The target is the KEOPS complex Pcc1-like subunit, or possibly one domain of it.

Target sequence: MTEIAVEYAAGNRLRSEAETARRLIDAYLGDRPDVDRVTLSPSGESVFCVSVEGDRIWCTDTREWIDSMEAVTAARRRLSELS

Starting antibody Fv (heavy chain H:, light chain L:, each numbered sequentially): VH: QVQLVQSGAEVKKPGSSVKVSCKASGGTFSNNKFGWVRQAPGQGLEWVGSVSRRSGYTNYARKFQGRVTITADKSSNIAYMELTSLRFEDTAVYYCARIQSKQAKPSDLHLQFDIDVWGQGTTVTVSS VL: QSALTQPPSASGSPGQSVTISCTGTYNDLVGGGLFSWYQQHAGKVPKLMIFEVDKRNSGVPDRFSGSKSGNTASLTVSGLQAEDEADYYCSSFNILDMKFVFGGGTKLTVL

A model of the two together, with the target as the first chain:
């Protein structure tokens, strides 16, 4: 069972974008038998990343639009590697 | 009007490497993804792979995994494709491609991408 | 790499309509099997003609139309003209892999 987390710098603007990414990942990957949960993880670092079992497998620049579907793709690839 | 200008033709020996550049000019769309498509003589279009400018995340066709590296410079609008361990069957025209979603709003889910701009192509010939 | 099947050739006389098919399997997770069509004249770079199944790209004449039924997309060229002679490629985008898939191409010959 695998945990997926959206890790983001604490702040109003990034929390909303992080929740959008979390919902999207959950919608596409959350029902898989190998996925336990999809969570938010606020961070003191200036990051926006997706982690699988604590390993950051995708990070992005947040000064422009955030491609949440790219995050899903990256998480899906990692899950395939673990199975 | 966005244009993609690629580096010039290359003649290479088997076993060597090639690095093709692609410079975007004339504007930038919100999801600056660069891709590469090749076409061997008399053959169809074949996907090579892509890179996201904002994240550096890459997607390579399985056939090229381990031999291709695609990168993008965040500040200069230049993308690169490097293909190593060249074989005779790598002889092809290599097109740079701008990959764009038609969704305009940052909050929209970007579910479909297309190639809306093609570079002029770079002919790579692998010959002994 | 082709998961999309196109006929290798199609032909028609000037003024007629020709339909090129493109059949594949698309994962139903995102986008619902959206297809695009590219035109390539001999010696030229490809050009996006149709996107999102049936939307014409800027500058594409309205005699080019797209449609879909199930997992089969169709490109119809009506009022066929000599300049329509080209190779036509369908494509789809696999959103889960962030990869394009191209059909093998159809050479359209105008009598």
């Amino acid at each position: 069972m695998t945990e997926i987390a959206v890790e983001y710098a604490a702040g109003n603007r990034l929390r909303s974008e992080a929740e959008t990414a979390r919902r999207l990942i959950d919608a596409y990957l959350g029902d898989r038998p190998d996925v336990d949960r999809v969570t938010l993880s606020p961070s003191g670092e200036s990051v926006f990343c997706v982690s699988v079992e604590g390993d950051r497998i995708w990070c992005t620049d947040t000064r422009e639009w955030i491609d949440s579907m790219e995050a899903v793709t990256a998480a899906r690839r990692r899950l395939s590697e673990l199975s | 009007q966005v244009q993609l200008v690629q580096s010039g033709a290359e003649v290479k020996k088997p076993g060597s490497s090639v690095k093709v550049s692609c410079k975007a000019s004339g504007g930038t769309f919100s999801n600056n993804k660069f891709g590469w498509v090749r076409q061997a003589p008399g053959q169809g279009l074949e996907w090579v792979g892509s890179v996201s400018r904002r994240s550096g995340y890459t997607n390579y066709a399985r056939k090229f995994q381990g031999r291709v590296t695609i990168t993008a410079d965040k500040s200069s609008n230049i993308a690169y494709m490097e293909l190593t361990s060249l074989r005779f069957e790598d002889t092809a025209v290599y097109y740079c491609a701008r990959i764009q979603s038609k969704q305009a709003k940052p909050s929209d889910l970007h579910l479909q991408f297309d190639i809306d701009v093609w570079g002029q192509g770079t002919t790579v010939t692998v010959s002994s | 790499q082709s998961a999309l099947t196109q006929p290798p050739s199609a032909s028609g006389s000037p003024g007629q309509s020709v339909t090129i098919s493109c059949t594949g399997t698309y994962n139903d997770l995102v986008g619902g099997g959206l297809f695009s069509w590219y035109q390539q004249h001999a010696g030229k770079v490809p050009k996006l003609m149709i996107f999102e199944v049936d939307k014409r790209n800027s500058g594409v004449p309205d005699r080019f139309s797209g449609s879909k039924s199930g997992n089969t997309a169709s490109l119809t060229v009506s009022g066929l003209q000599a300049e329509d002679e080209a190779d036509y490629y369908c494509s789809s985008f696999n959103i889960l892999d962030m990869k394009f898939v191209f059909g093998g191409g159809t050479k359209l010959t105008v009598l």

All structures and binding outcomes here are computed predictions, not measurements.

Problem: What does H:R54N, in CDR-H2, do to the starting sequence?

Solution: Predicted affinity rises. The start has no reliable modelled pose, whereas H:Asn54 rests against target Glu64 and hydrogen-bonds to the backbone of target Trp65. A short, neutral amide may suit this loop better than a long cation. The variant becomes the parent sequence, the best so far and the base for further edits.

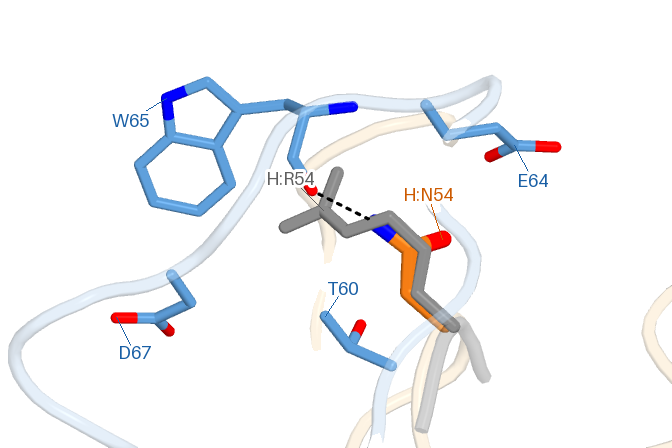
H:R54N near target Glu64 and Trp65, with the old side chain gray, the new one orange and target residues blue. These views use one predicted model apiece and draw its polar contacts as dashes; the text goes by what most predictions agree on, which may be fewer bonds.

Problem: How does H:S101P in CDR-H3 fare together with L:D97E in CDR-L3?

Solution: The variant scores above the parent sequence, and both edits carry forward. Neither serine nor proline at H:101 holds a steady contact, and L:Glu97 only grazes target Thr73 and Arg76, where aspartate had a salt bridge to Arg76. Nearby, H:His110 gains target Trp65 and L:Met98 gains target Met69 and Glu70, while H:Leu109 leaves target Tyr28 and H:Leu111 leaves Met69. The loops may settle more favorably, but neither edit can be credited alone.

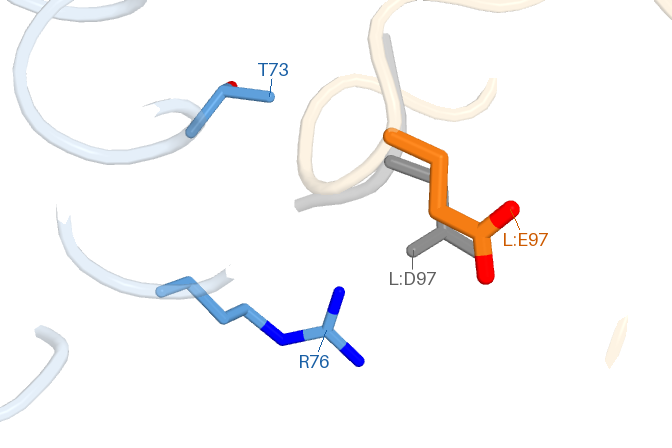
L:D97E beside target Thr73 and Arg76.

Problem: What follows from L:E97Y?

Solution: Predicted affinity falls. Tyrosine packs against target Arg76, which glutamate only brushed, and H:Leu109 regains target Tyr28. The added packing may not repay the loss of a negative charge near the arginine.

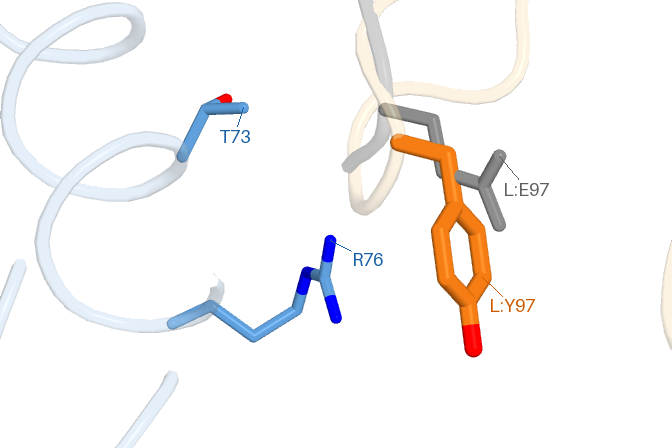
L:E97Y beside target Thr73 and Arg76.

Problem: And L:E97A, at the same position?

Solution: This is a poorer predicted binder than the parent sequence. Alanine, like glutamate, skims target Thr73 and Arg76. H:Leu109 again reaches target Tyr28, but L:Met98 loses target Met69. Large and small neutral replacements both lose, suggesting that charge matters here, and L:Glu97 stays.

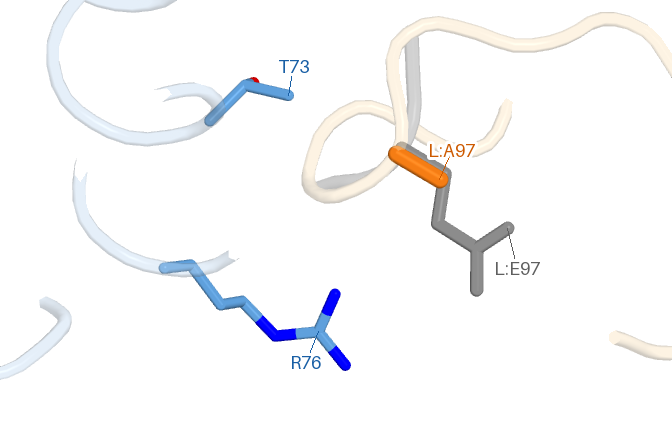
L:E97A with target Thr73 and Arg76.

Problem: What does adding a hydroxyl through H:F113Y do in CDR-H3?

Solution: The variant is predicted to bind more tightly and becomes the parent sequence. Phenylalanine hardly reached target Asp67, whereas tyrosine hydrogen-bonds to it and packs on target Met69. That pairing apparently outweighs losing H:His110's contact with target Trp65 and L:Leu96's backbone hydrogen bond to target Thr73.

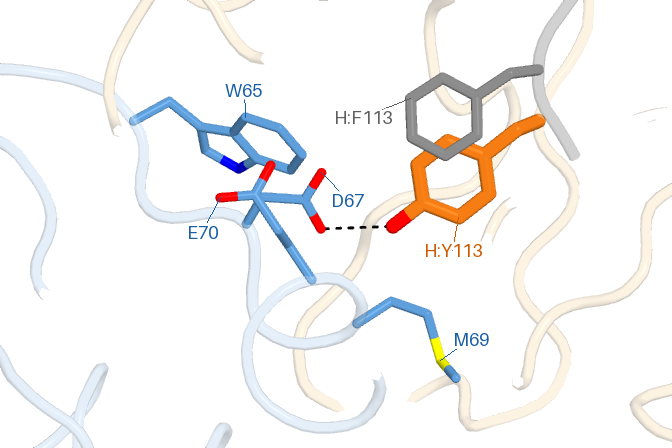
H:F113Y among target Trp65, Asp67, Met69 and Glu70.

Problem: How does H:Y57V, in CDR-H2, compare?

Solution: It ranks far lower. H:Tyr57 lies against target Trp58, Glu70, Ala74 and Arg77 and hydrogen-bonds to Arg77, spanning a strand and a helix. Valine, probably too short for this, scarcely meets Trp58 and Glu70. New packing of H:Lys33 on Glu70 and H:Leu109 on target Ala27 does not compensate.

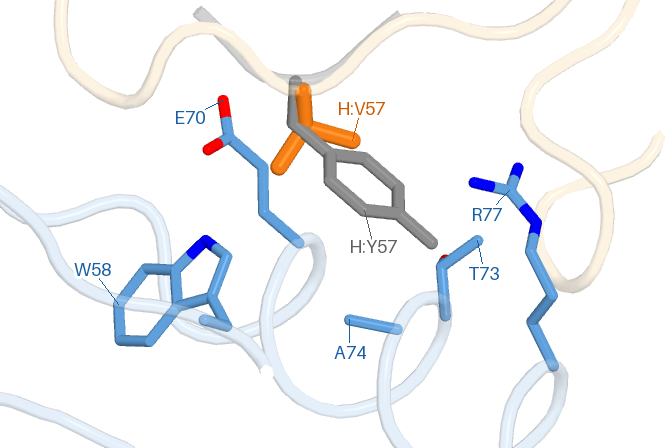
H:Y57V with target Trp58, Glu70, Ala74 and Arg77.

Problem: What is the effect of H:S55T in the same loop?

Solution: The variant scores below the parent sequence. Threonine keeps serine's packing on target Trp58 and Thr60 and its hydrogen bond to target Glu70. However, H:Asn54 loses its bond to the target Trp65 backbone, perhaps because the extra methyl nudges the loop.

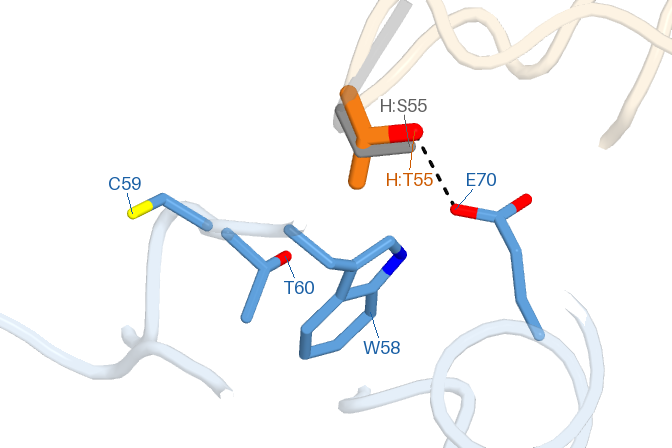
H:S55T near target Trp58, Thr60 and Glu70.

Problem: What happens with H:S52K, also in CDR-H2?

Solution: Predicted affinity falls sharply. H:Ser52 hydrogen-bonds to target Glu70, and with lysine the complex has no dependable pose. Although its charge complements glutamate, lysine is probably too long for the space.

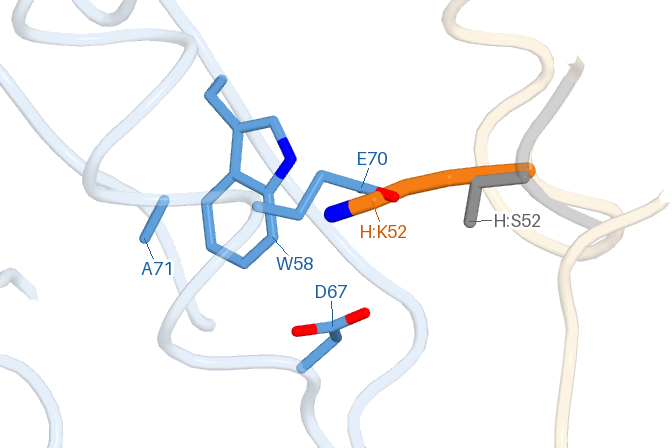
H:S52K laid onto the parent sequence's pose, near target Trp58, Asp67 and Glu70.

Problem: How does H:Y113L fare?

Solution: It is predicted to bind much more weakly. Leucine keeps no lasting contact, giving up both the hydrogen bond to target Asp67 and the packing on target Met69. As with phenylalanine, hydrophobicity alone seems insufficient.

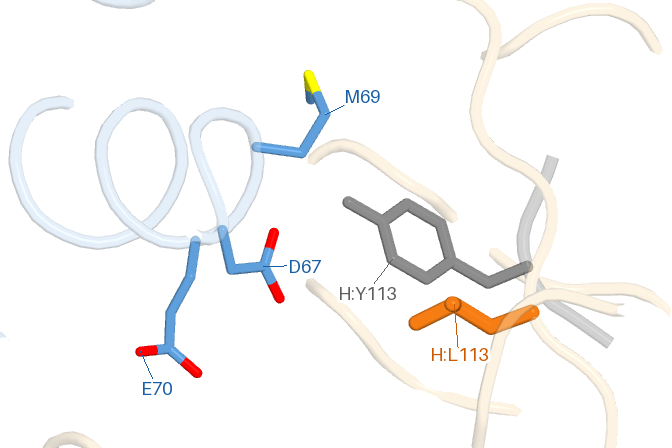
H:Y113L with target Asp67, Met69 and Glu70.

Problem: What comes of combining H:Y57L and H:Y113W?

Solution: The pair ranks lower than the parent sequence. H:Leu57 packs on target Trp58, Glu70 and Thr73 but loses Ala74 and Arg77. H:Trp113 lies against target Trp65 and Asp67, without tyrosine's hydrogen bond or Met69 contact. L:Ile95 also loses its backbone bond to Thr73, and L:Met98 leaves Met69 and Glu70. Both missing hydroxyls may matter, but their shares cannot be separated.

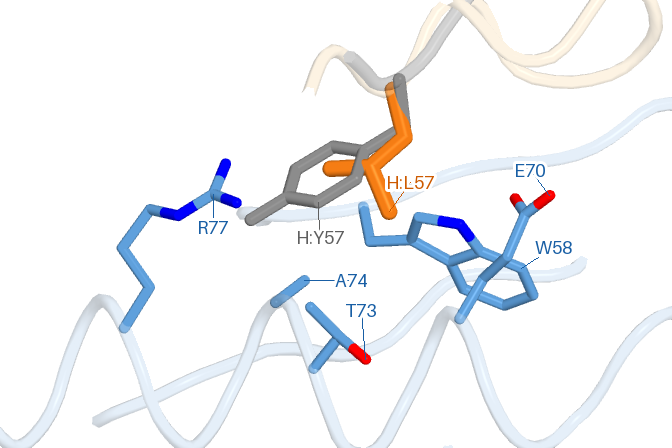
H:Y57L with target Trp58, Glu70, Thr73 and Arg77.

Problem: What about H:N31F in CDR-H1 with H:R53N in CDR-H2?

Solution: Predicted affinity is essentially unchanged, and neither edit is kept. H:Asn31 packed on target Trp65 and hydrogen-bonded to its backbone, while H:Arg53 brushed target Glu64. Neither replacement holds a contact, though H:Leu109 gains target Tyr28. The lost contacts may be dispensable, or the effects may cancel.

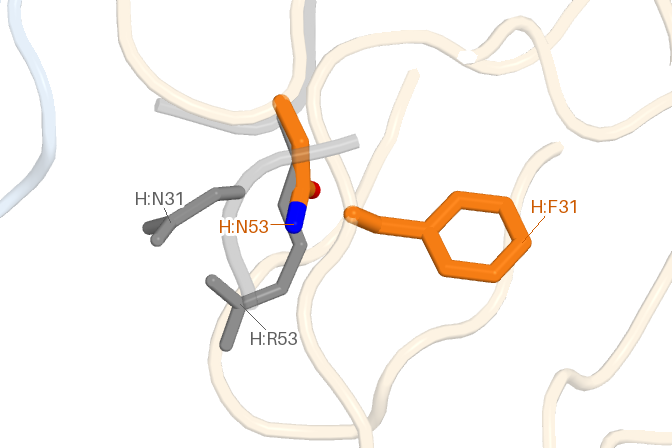
H:N31F and H:R53N, with the old binder laid onto the new pose and no target residue near enough to draw.

Problem: How does H:Y57V do when joined by H:L109F in CDR-H3?

Solution: The variant is a much poorer predicted binder. H:Val57 again gives up tyrosine's broad packing and its bond to target Arg77, while H:Phe109 sits on target Ala27 instead of Leu24. H:Y57V alone causes a large drop, so it probably explains this one, leaving phenylalanine's effect unclear.

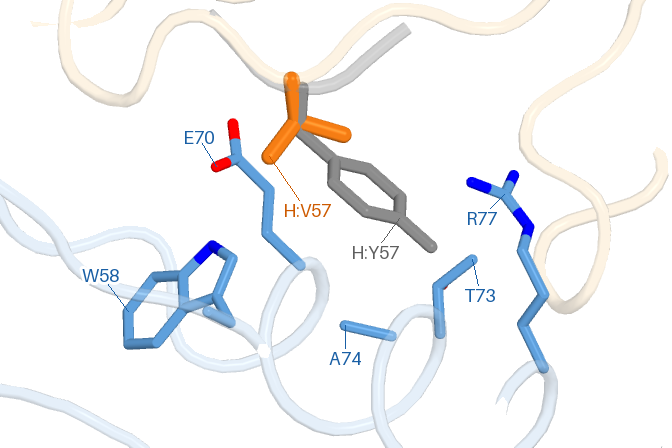
H:Y57V near target Trp58, Glu70 and Arg77.

Problem: What does a large ring do in H:P101W?

Solution: The variant ranks level with the parent sequence, so proline stays. By now H:Pro101 packs on target Trp65. Tryptophan adds target Ile66 and Asp67, and H:Gln103 gains packing on Trp65 and a hydrogen bond to the Ile66 backbone. The contacts do not explain why no gain follows.

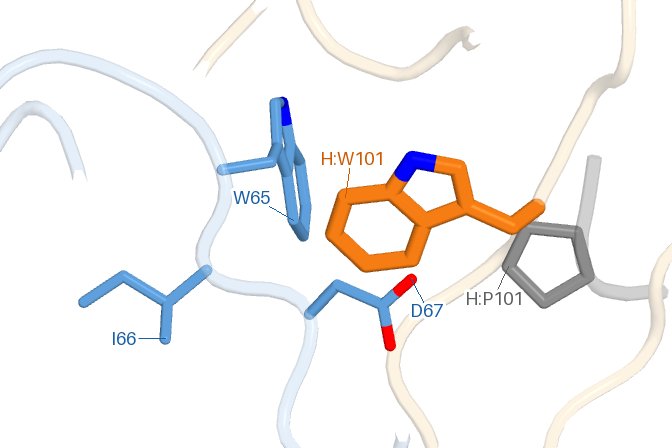
H:P101W against target Trp65, Ile66 and Asp67.

Problem: What results from H:S30Y in CDR-H1?

Solution: Predicted affinity holds about steady, and the edit is not kept. Serine only grazes target Glu64 and tyrosine finds no stable contact, suggesting a position at the rim of the interface.

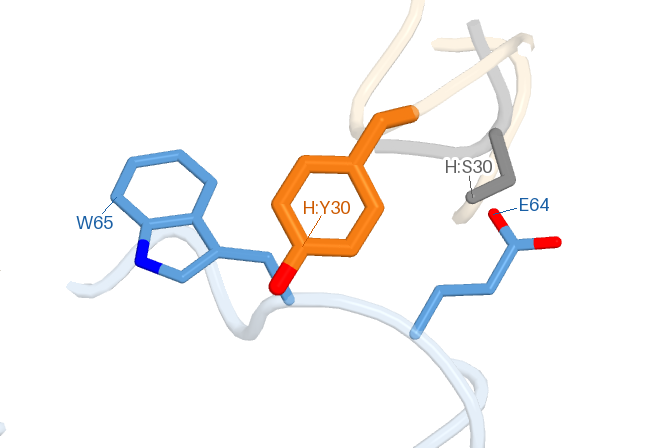
H:S30Y near target Glu64 and Trp65.

Problem: How does H:S30D fare with L:I95V in CDR-L3?

Solution: It scores about the same, so the parent sequence stands. H:Asp30 makes no steady contact. L:Val95 keeps isoleucine's packing on target Met69 and backbone hydrogen bond to target Thr73, and adds target Tyr28. Either branched side chain seems to fit, though the edit is not tested alone.

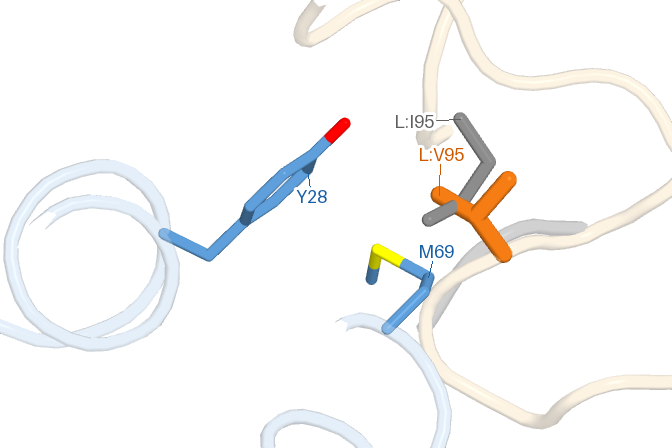
L:I95V beside target Tyr28 and Met69.

Problem: What does H:Y57R do?

Solution: Predicted affinity falls steeply, and no trustworthy pose remains. Arginine could pair with target Glu70, but it lacks tyrosine's ring and would bring positive charge near target Arg77, which may explain the loss.

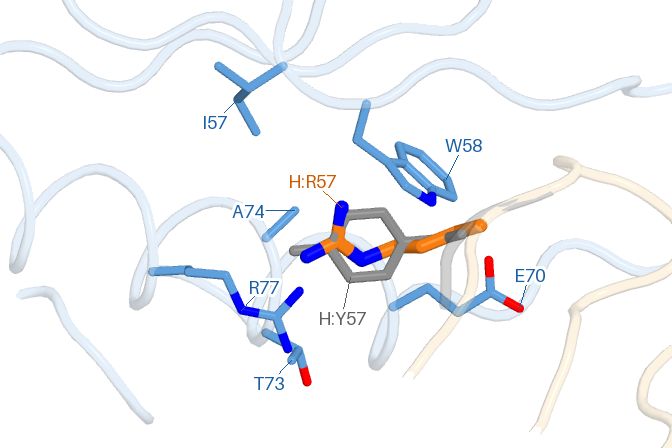
H:Y57R with target Trp58, Glu70, Ala74 and Arg77.

The best design carries H:R54N, H:S101P, H:F113Y and L:D97E. It ranks far higher than the start, with moderate confidence in its predicted interface.

Final sequence: VH: QVQLVQSGAEVKKPGSSVKVSCKASGGTFSNNKFGWVRQAPGQGLEWVGSVSRNSGYTNYARKFQGRVTITADKSSNIAYMELTSLRFEDTAVYYCARIQPKQAKPSDLHLQYDIDVWGQGTTVTVSS VL: QSALTQPPSASGSPGQSVTISCTGTYNDLVGGGLFSWYQQHAGKVPKLMIFEVDKRNSGVPDRFSGSKSGNTASLTVSGLQAEDEADYYCSSFNILEMKFVFGGGTKLTVL

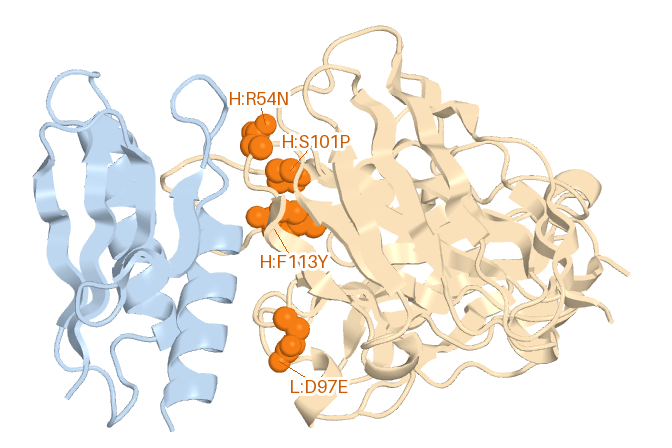
The final complex, with the target pale blue, the binder pale orange and side chains that differ from the start as orange spheres.

Against this target, the predictions favor tyrosines that both pack and hydrogen-bond: H:Tyr57 between target Trp58 and Arg77, and H:Tyr113 at target Asp67 and Met69. They also favor small polar side chains in CDR-H2, with H:Ser52 and H:Ser55 bonding to target Glu70 and H:Asn54 to the target Trp65 backbone. An acidic residue is preferred at L:97, where glutamate forms a salt bridge with target Arg76 in the final model.

That model also pairs H:Lys33 with target Asp67 and Glu70 and gathers hydrophobic H:Leu111, L:Ile95 and L:Met98 around target Met69, although no variant isolates their contributions.

The predictions argue against replacing either tyrosine, enlarging H:Ser52 or H:Ser55, placing long cations at H:52, H:54 or H:57, and neutralizing L:Glu97. Extra bulk at H:30 or H:101 is tolerated but brings no predicted gain.